Designing a nanobody against a phage cupin protein

The target is a cupin domain-containing protein from an uncultured Caudovirales phage.

Target sequence: MKKYKLSESGDRGWFIGAFDRAVWKTDQFEVAYMFNPKGDISPKHLHKVAKELSLIVSGHVIANGEHFTAGEIFEVMPGEELYCEYLEDTVTVCVKTPSILNDKYYI

Starting nanobody, numbered sequentially along the chain: EVQLVESGGGLVQAGGSLGLSCSASGLDVDYGVMGWYRQAPGKQREFVARIGYYGGTKYADTVKGRFTISRDNAKNTVYLQMNSLKPEDTAVYYCSSQVGPFLRYWGQGTLVTVSS

Backbone model:
């Protein structure tokens, strides 16, 4: 059994995916743990290829005008715009498939 | 292990400028929420500035317009540019990283003294 630390792995919380520092290196999908403090904003963006699922572990986010709290999941399809406002300190687990570099486009 | 090391503190005249650096090891500066806090003698530690996961910034009202937080991901370093310094800005400045609701790291601090 091997032990890893999230802070020393992957790319900015993405600990599985197509990155040199990934705990599990693969191009099939990527997984992250993310923390956003109250008042943070994810600027409007989209992915052209990847589908993303975001599970709210704790906190409160408004994603594209819709409220999400603990236990709720939102899905973002390829080409779909996403804008988030964090109303509370929020912990999220994100999964994207496939794991593709340079697929994120800010609008 | 996570380490945050501040540098750039010193003595500066009122109205002057000073740049602080925070070099991080054991974590990426664009992963967590990086921030600067300060503590004047006999006072509580107070928030100064932060830069979030997505690059959004926030400042305390007392420093807004005078201080700028930035980061350089290639050097794994966060900066605080302090302009138009006042004697009340005198404090020990601490770098902070928050990577979860209960996981925060602190540097050792760097002293900034603003003389009149």
């Amino acid at each position: 059994m091997k032990k890893y630390k999230l802070s020393e792995s992957g790319d900015r919380g993405w600990f599985i995916g197509a990155f040199d520092r990934a705990v599990w290196k693969t191009d099939q999908f990527e997984v992250a743990y993310m923390f956003n403090p109250k008042g943070d904003i994810s600027p409007k963006h989209l992915h052209k290829v990847a589908k993303e699922l975001s599970l709210i572990v704790s906190g409160h986010v408004i994603a594209n005008g819709e409220h999400f709290t603990a236990g709720e999941i939102f899905e973002v399809m390829p080409g779909e715009e996403l804008y988030c406002e964090y109303l509370e300190d929020t912990v999220t687990v994100c999964v994207k498939t496939p794991s593709i570099l340079n697929d994120k486009y800010y609008i | 292990e996570v380490q945050l090391v501040e540098s750039g503190g010193g003595l500066v005249q009122a109205g002057g400028s000073l740049g602080l650096s925070c070099s991080a090891s054991g974590l990426d500066v664009d992963y967590g929420v990086m921030g600067w806090y300060r503590q004047a003698p006999g006072k509580q530690r107070e928030f100064v500035a932060r830069i979030g996961y997505y690059g959004g910034t926030k400042y305390a009202d007392t420093v807004k317009g005078r201080f700028t937080i930035s980061r350089d991901n290639a050097k794994n370093t966060v900066y605080l540019q302090m302009n138009s310094l006042k004697p009340e800005d005198t404090a020990v400045y601490y770098c902070s990283s928050q990577v979860g609701p209960f996981l925060r790291y602190w540097g050792q601090g760097t002293l900034v003294t603003v003389s009149s």

All structures and binding effects described here are computed predictions, not measurements.

1. The starting design is the first baseline. Its Y31, in CDR1, packs against target loop residues L6, R12 and G13 and hydrogen-bonds to the backbone of target Y33. Would you expect Y31E to help this binder engage the target? No, it is predicted to hinder engagement. The variant has no reliable pose, so its contacts are unknown, but glutamate probably cannot replace the ring's broad packing surface.

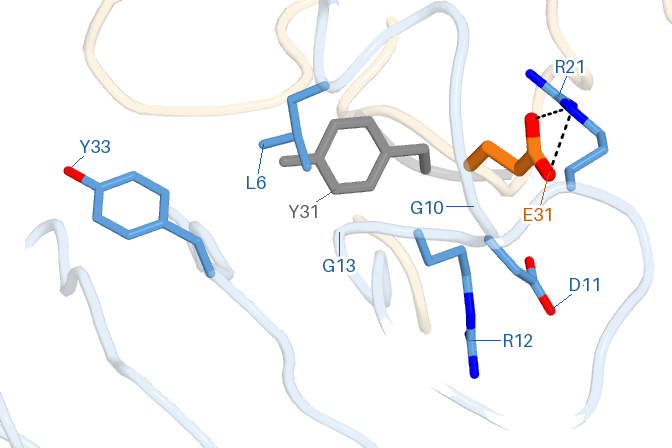
Y31E near target L6, R12, G13 and Y33, with the old side chain gray, the new one orange and target residues blue. These views use one predicted model apiece and draw its polar contacts as dashes; some don't hold up in repeat predictions, and the text doesn't count them.

2. In CDR1, the backbone of G26 hydrogen-bonds to target S7, while Y31 lies against target L6, R12 and G13. Is binding diminished in the G26S and Y31R variant? Yes, it is predicted to be diminished. Again the model cannot place the binder with confidence. Losing the ring may be responsible, though the two mutations cannot be separated.

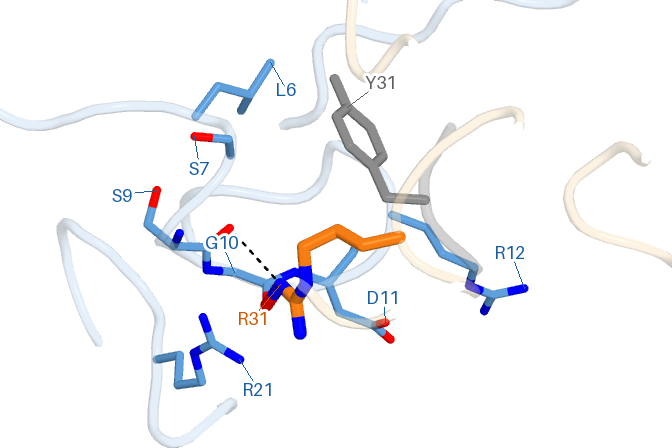
Y31R beside target L6, D11, R12 and R21.

3. V99, in CDR3, only grazes target Y33 and F35. If V99L were made, would you call the result a stronger or weaker binder? Much stronger, by prediction. L99 packs against target S7, suggesting that the longer hydrophobic side chain reaches a loop that valine cannot. This variant becomes the baseline.

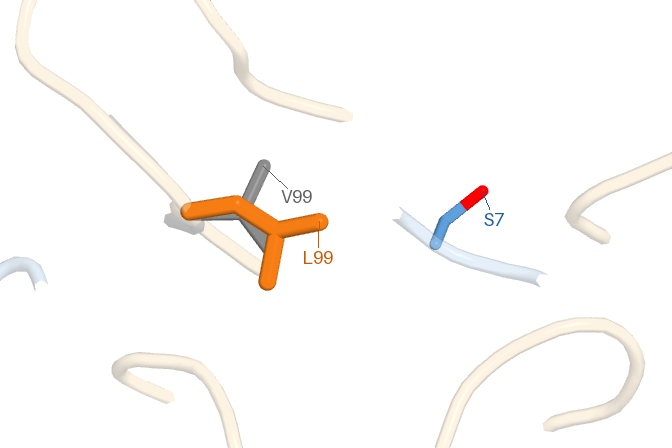
V99L with target S7.

4. Y54, in CDR2, rests on target I41, S42 and P43. Which word fits the Y54L variant's binding: stronger or weaker? Weaker, the model says. Leucine keeps only the contact with target S42, probably because it covers less of this stretch than a flat ring does. Y54 stays.

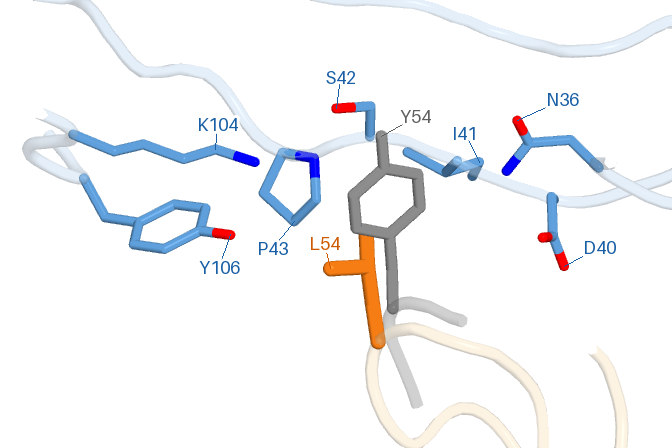
Y54L near target I41, S42 and P43.

5. R50, in CDR2, packs on target P37 and hydrogen-bonds to the backbone of target K38, while Q98, in CDR3, lies against target F35. Would the binder bind better or worse after R50D and Q98I? Worse, according to the prediction. I98 still meets target F35, but D50 makes no lasting contact. Aspartate is short and cannot donate arginine's hydrogen bond, making it the likelier cause, although neither mutation is tested alone.

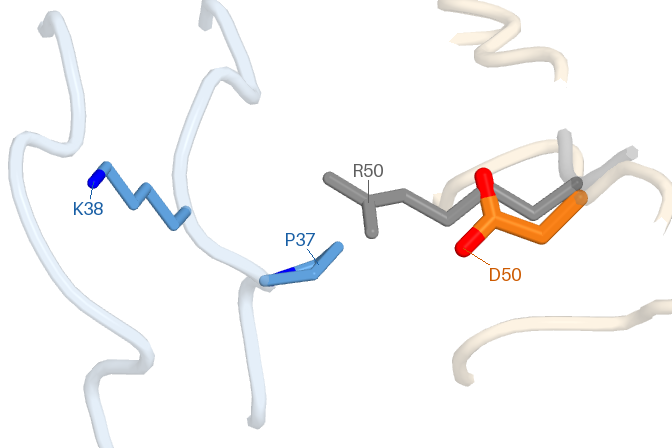
R50D beside target P37 and K38.

6. G100, in CDR3, makes only faint contact with target Y33 and F35. What happens to binding if we go with G100L? Predicted binding gets weaker. Yet L100 packs on target Y33, binder D30 and Y53 gain backbone hydrogen bonds to target R12 and D40 respectively, and binder Y54 meets target N36. These gains do not explain the outcome, and the mutation is dropped.

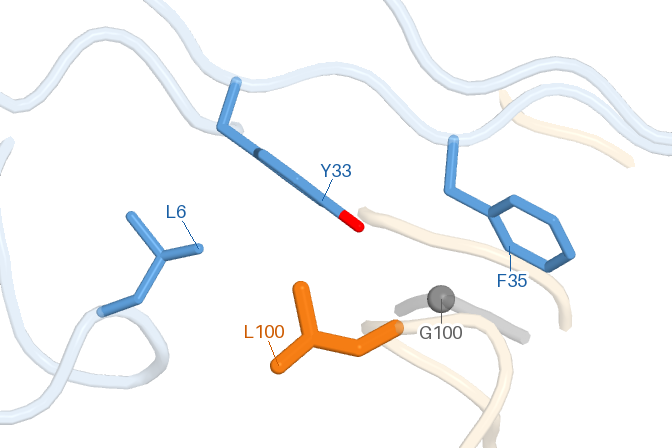
G100L among target L6, Y33 and F35.

7. The baseline's Y54 still spans target I41, S42 and P43. Would you expect Y54M to help the binder engage the target? No, it should hinder engagement, according to the model. Methionine touches target P43 and Y106 but gives up I41 and S42. With both leucine and methionine faring worse, this surface appears to suit tyrosine better than a nonaromatic hydrophobe.

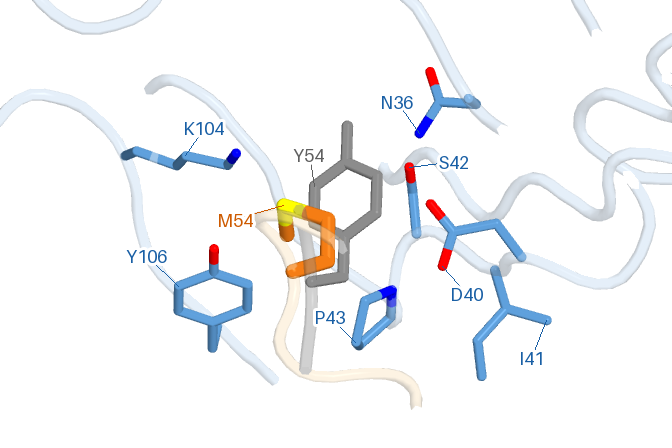
Y54M near target I41, S42, P43 and Y106.

8. In CDR3, G100 brushes target Y33 and F35, and Y105 just reaches target S7. Is binding diminished in the G100T and Y105W variant? No, it is predicted to be enhanced. T100 packs on target Y33, the backbone of binder D30 gains a hydrogen bond to target R12, and W105 has no consistent target contact. Compact, polar threonine may fit here, but G100L made those same contacts and fared worse, so credit belongs only to the pair. Both mutations enter the baseline.

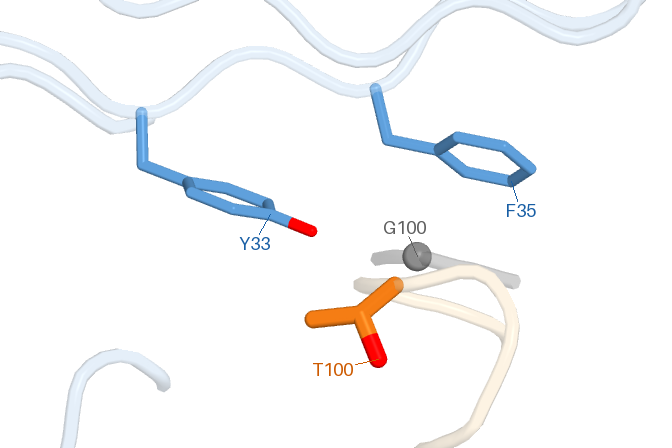
G100T next to target Y33 and F35.

9. In this baseline, CDR1's G26 only skims target S7 and E8. If G26L were made, would you call the result a stronger or weaker binder? Neither; predicted binding is comparable to before. Leucine skims the same residues, so its added bulk seems to find nothing to fill. The baseline keeps G26.

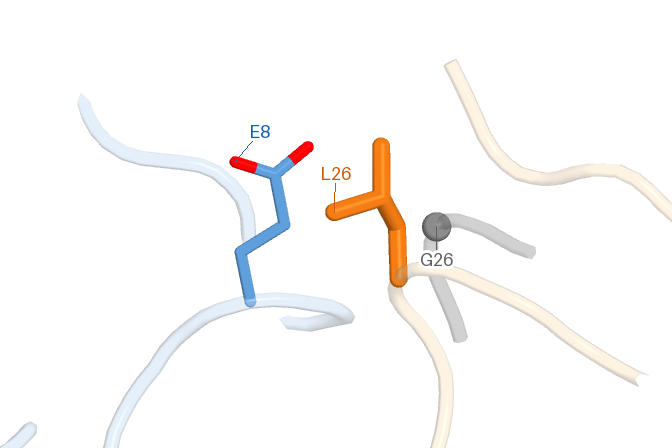
G26L near target E8.

10. P101, in CDR3, sits against the target's strand residues F35 and V91. Is the P101L variant's binding stronger or weaker? It is computed to be weaker. Leucine touches the same residues, so the contacts offer no explanation. One possibility is that proline's rigid ring holds CDR3 in a useful shape. P101 stays.

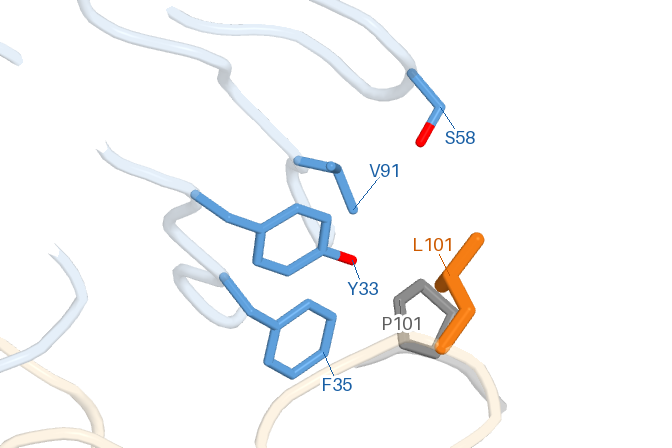
P101L with target F35 and V91.

11. G52, in CDR2, lightly touches target P37 and D40, while T100 packs on target Y33. Would the binder bind better or worse after G52S and T100V? Worse, the prediction suggests. S52 packs on target P37 and hydrogen-bonds to target D40, and V100 keeps target Y33. However, the D30 backbone loses its hydrogen bond to target R12, and binder Y53 loses its bond to that residue's backbone. These losses may outweigh the local gain, and either mutation could cause them.

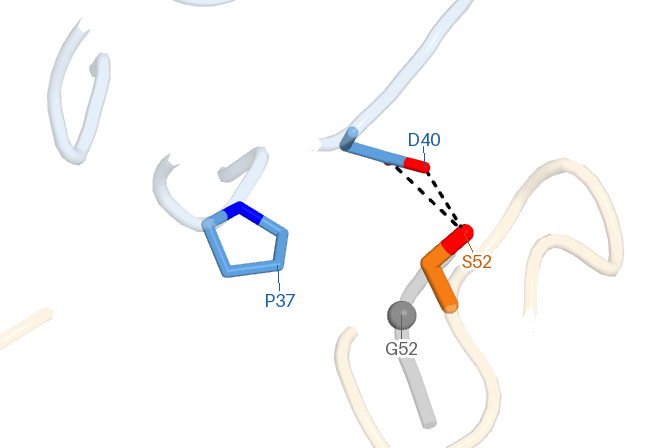
G52S beside target P37 and D40.

12. G56, in CDR2, has only marginal contact with target D40. What happens to binding if we go with G56N? It is predicted to improve. N56 packs against target D40 and I41 and hydrogen-bonds to the I41 backbone. A short amide seems well suited to the exposed backbone of this strand. G56N joins the baseline.

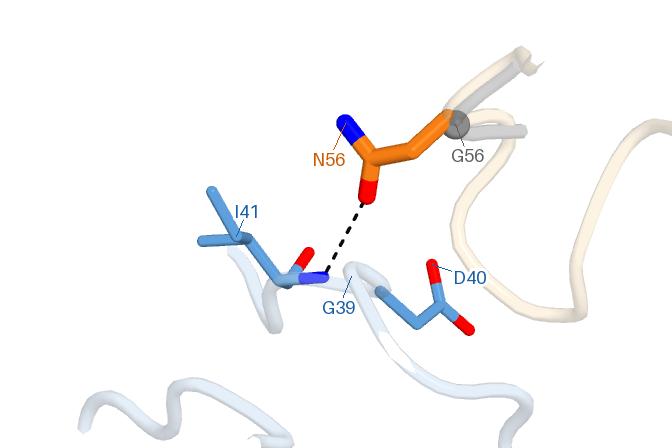
G56N alongside target G39, D40 and I41.

13. D30, in CDR1, holds target R12 through packing, a salt bridge and a backbone hydrogen bond, while T100 rests on target Y33. Would you expect D30E with T100V to help engagement? No, the pair is predicted to hinder it severely. E30 has no stable contact, though V100 packs on target L6 and Y33. Binder E1, D28 and Y31 lose their links to target E8, R21 and L6 respectively. New contacts from binder Y54 to target R12 and S42, and from L99 to R12, apparently cannot compensate. Glutamate may be too long despite its matching charge, but T100V, present in variant 11 too, could share the blame.

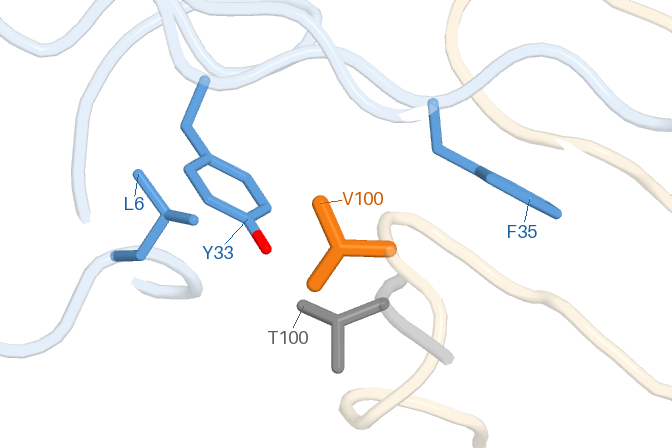
T100V among target L6, Y33 and F35.

14. L99, in CDR3, now packs against target L6 and S7. Is binding diminished in the L99K variant? Yes, sharply diminished in the prediction. Lysine leaves that loop and only grazes target Y33 and F35, much as valine did, while binder W105 comes to rest on target S7. The position seems to need both reach and a nonpolar tip. L99 is retained.

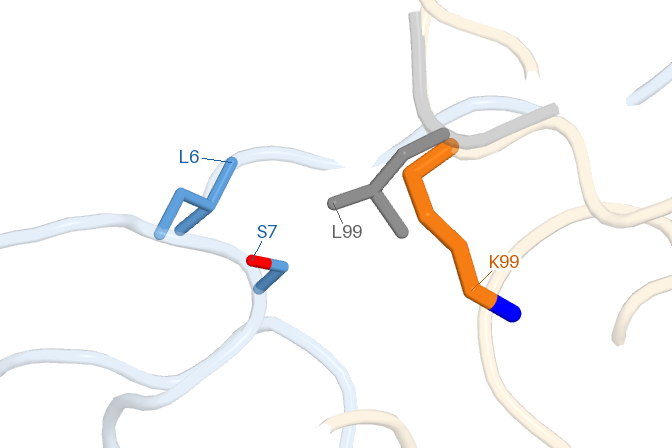
L99K near target L6 and S7.

15. Y53, in CDR2, packs on target R12 and M34. Its backbone hydrogen-bonds to target R12 and D40, and it also bonds to the R12 backbone. If Y53W were made, would you call the result a stronger or weaker binder? Weaker, as modelled. Tryptophan keeps only target M34. Binder D30 also loses its salt bridge and hydrogen bond with target R12, and binder E1 its bond to target E8. The larger ring, lacking a hydroxyl, probably unsettles the network around R12.

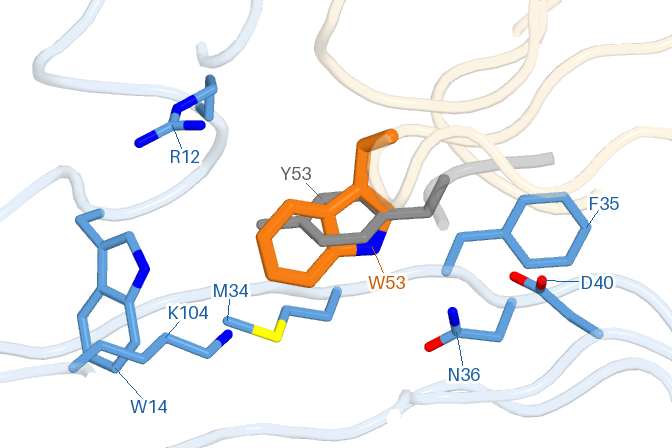
Y53W with target R12, M34 and D40.

16. In the current baseline, CDR1's Y31 still packs on target L6, R12 and G13 and bonds to the target Y33 backbone. Is binding stronger or weaker with Y31E on this background? It is predicted to be far weaker. E31 touches target R12 and forms a salt bridge with target R21, but sits near the like charge of target D11. Binder D30 loses its packing on target R12, and binder Y53 loses hydrogen bonds to target R12 and D40. New contacts from Y53 to target F35 and from W105 to target S7 do not offset this. As in the first two variants, a charged side chain seems a poor substitute for the ring.

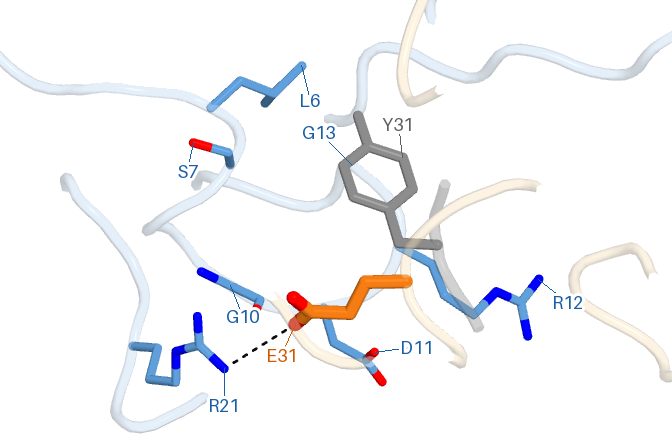
Y31E among target L6, D11, R12 and R21.

The best design is variant 12, which carries G56N, V99L, G100T and Y105W and is predicted to bind far better than the start, with a confidently modelled interface.

Final sequence: EVQLVESGGGLVQAGGSLGLSCSASGLDVDYGVMGWYRQAPGKQREFVARIGYYGNTKYADTVKGRFTISRDNAKNTVYLQMNSLKPEDTAVYYCSSQLTPFLRWWGQGTLVTVSS

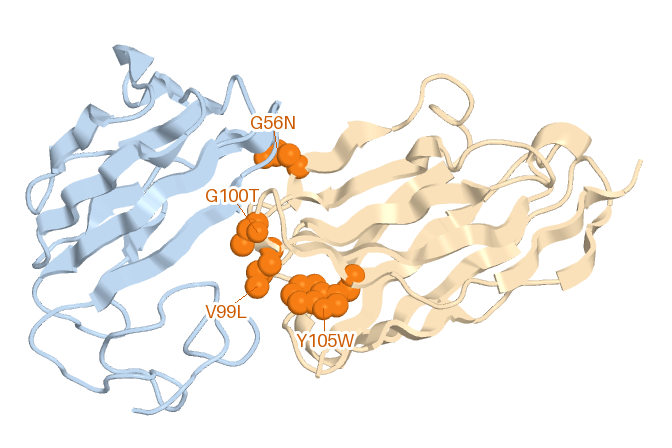
The final complex, with the target pale blue, the binder pale orange and side chains that differ from the start as orange spheres.

What does this target want from a binder? Around target R12, the predictions favor tyrosines at binder positions 31 and 53, with aspartate at 30 supplying a salt bridge. Along target P37 to P43, they favor a broad ring at 54, a short amide at 56 and probably the long hydrogen-bond donor R50. In CDR3, they favor leucine at 99 to reach target L6 and S7, and proline at 101 against target F35 and V91. T100, against target Y33, is supported only in combination with W105.

The predictions argue against charge at 31 or 99, tryptophan at 53, leucine or methionine at 54, and leucine at 100 or 101, while extra bulk at 26 offers no clear gain. Judge each new contact alongside what it displaces: several variants add one yet are predicted to bind worse, often while disturbing the network around target R12.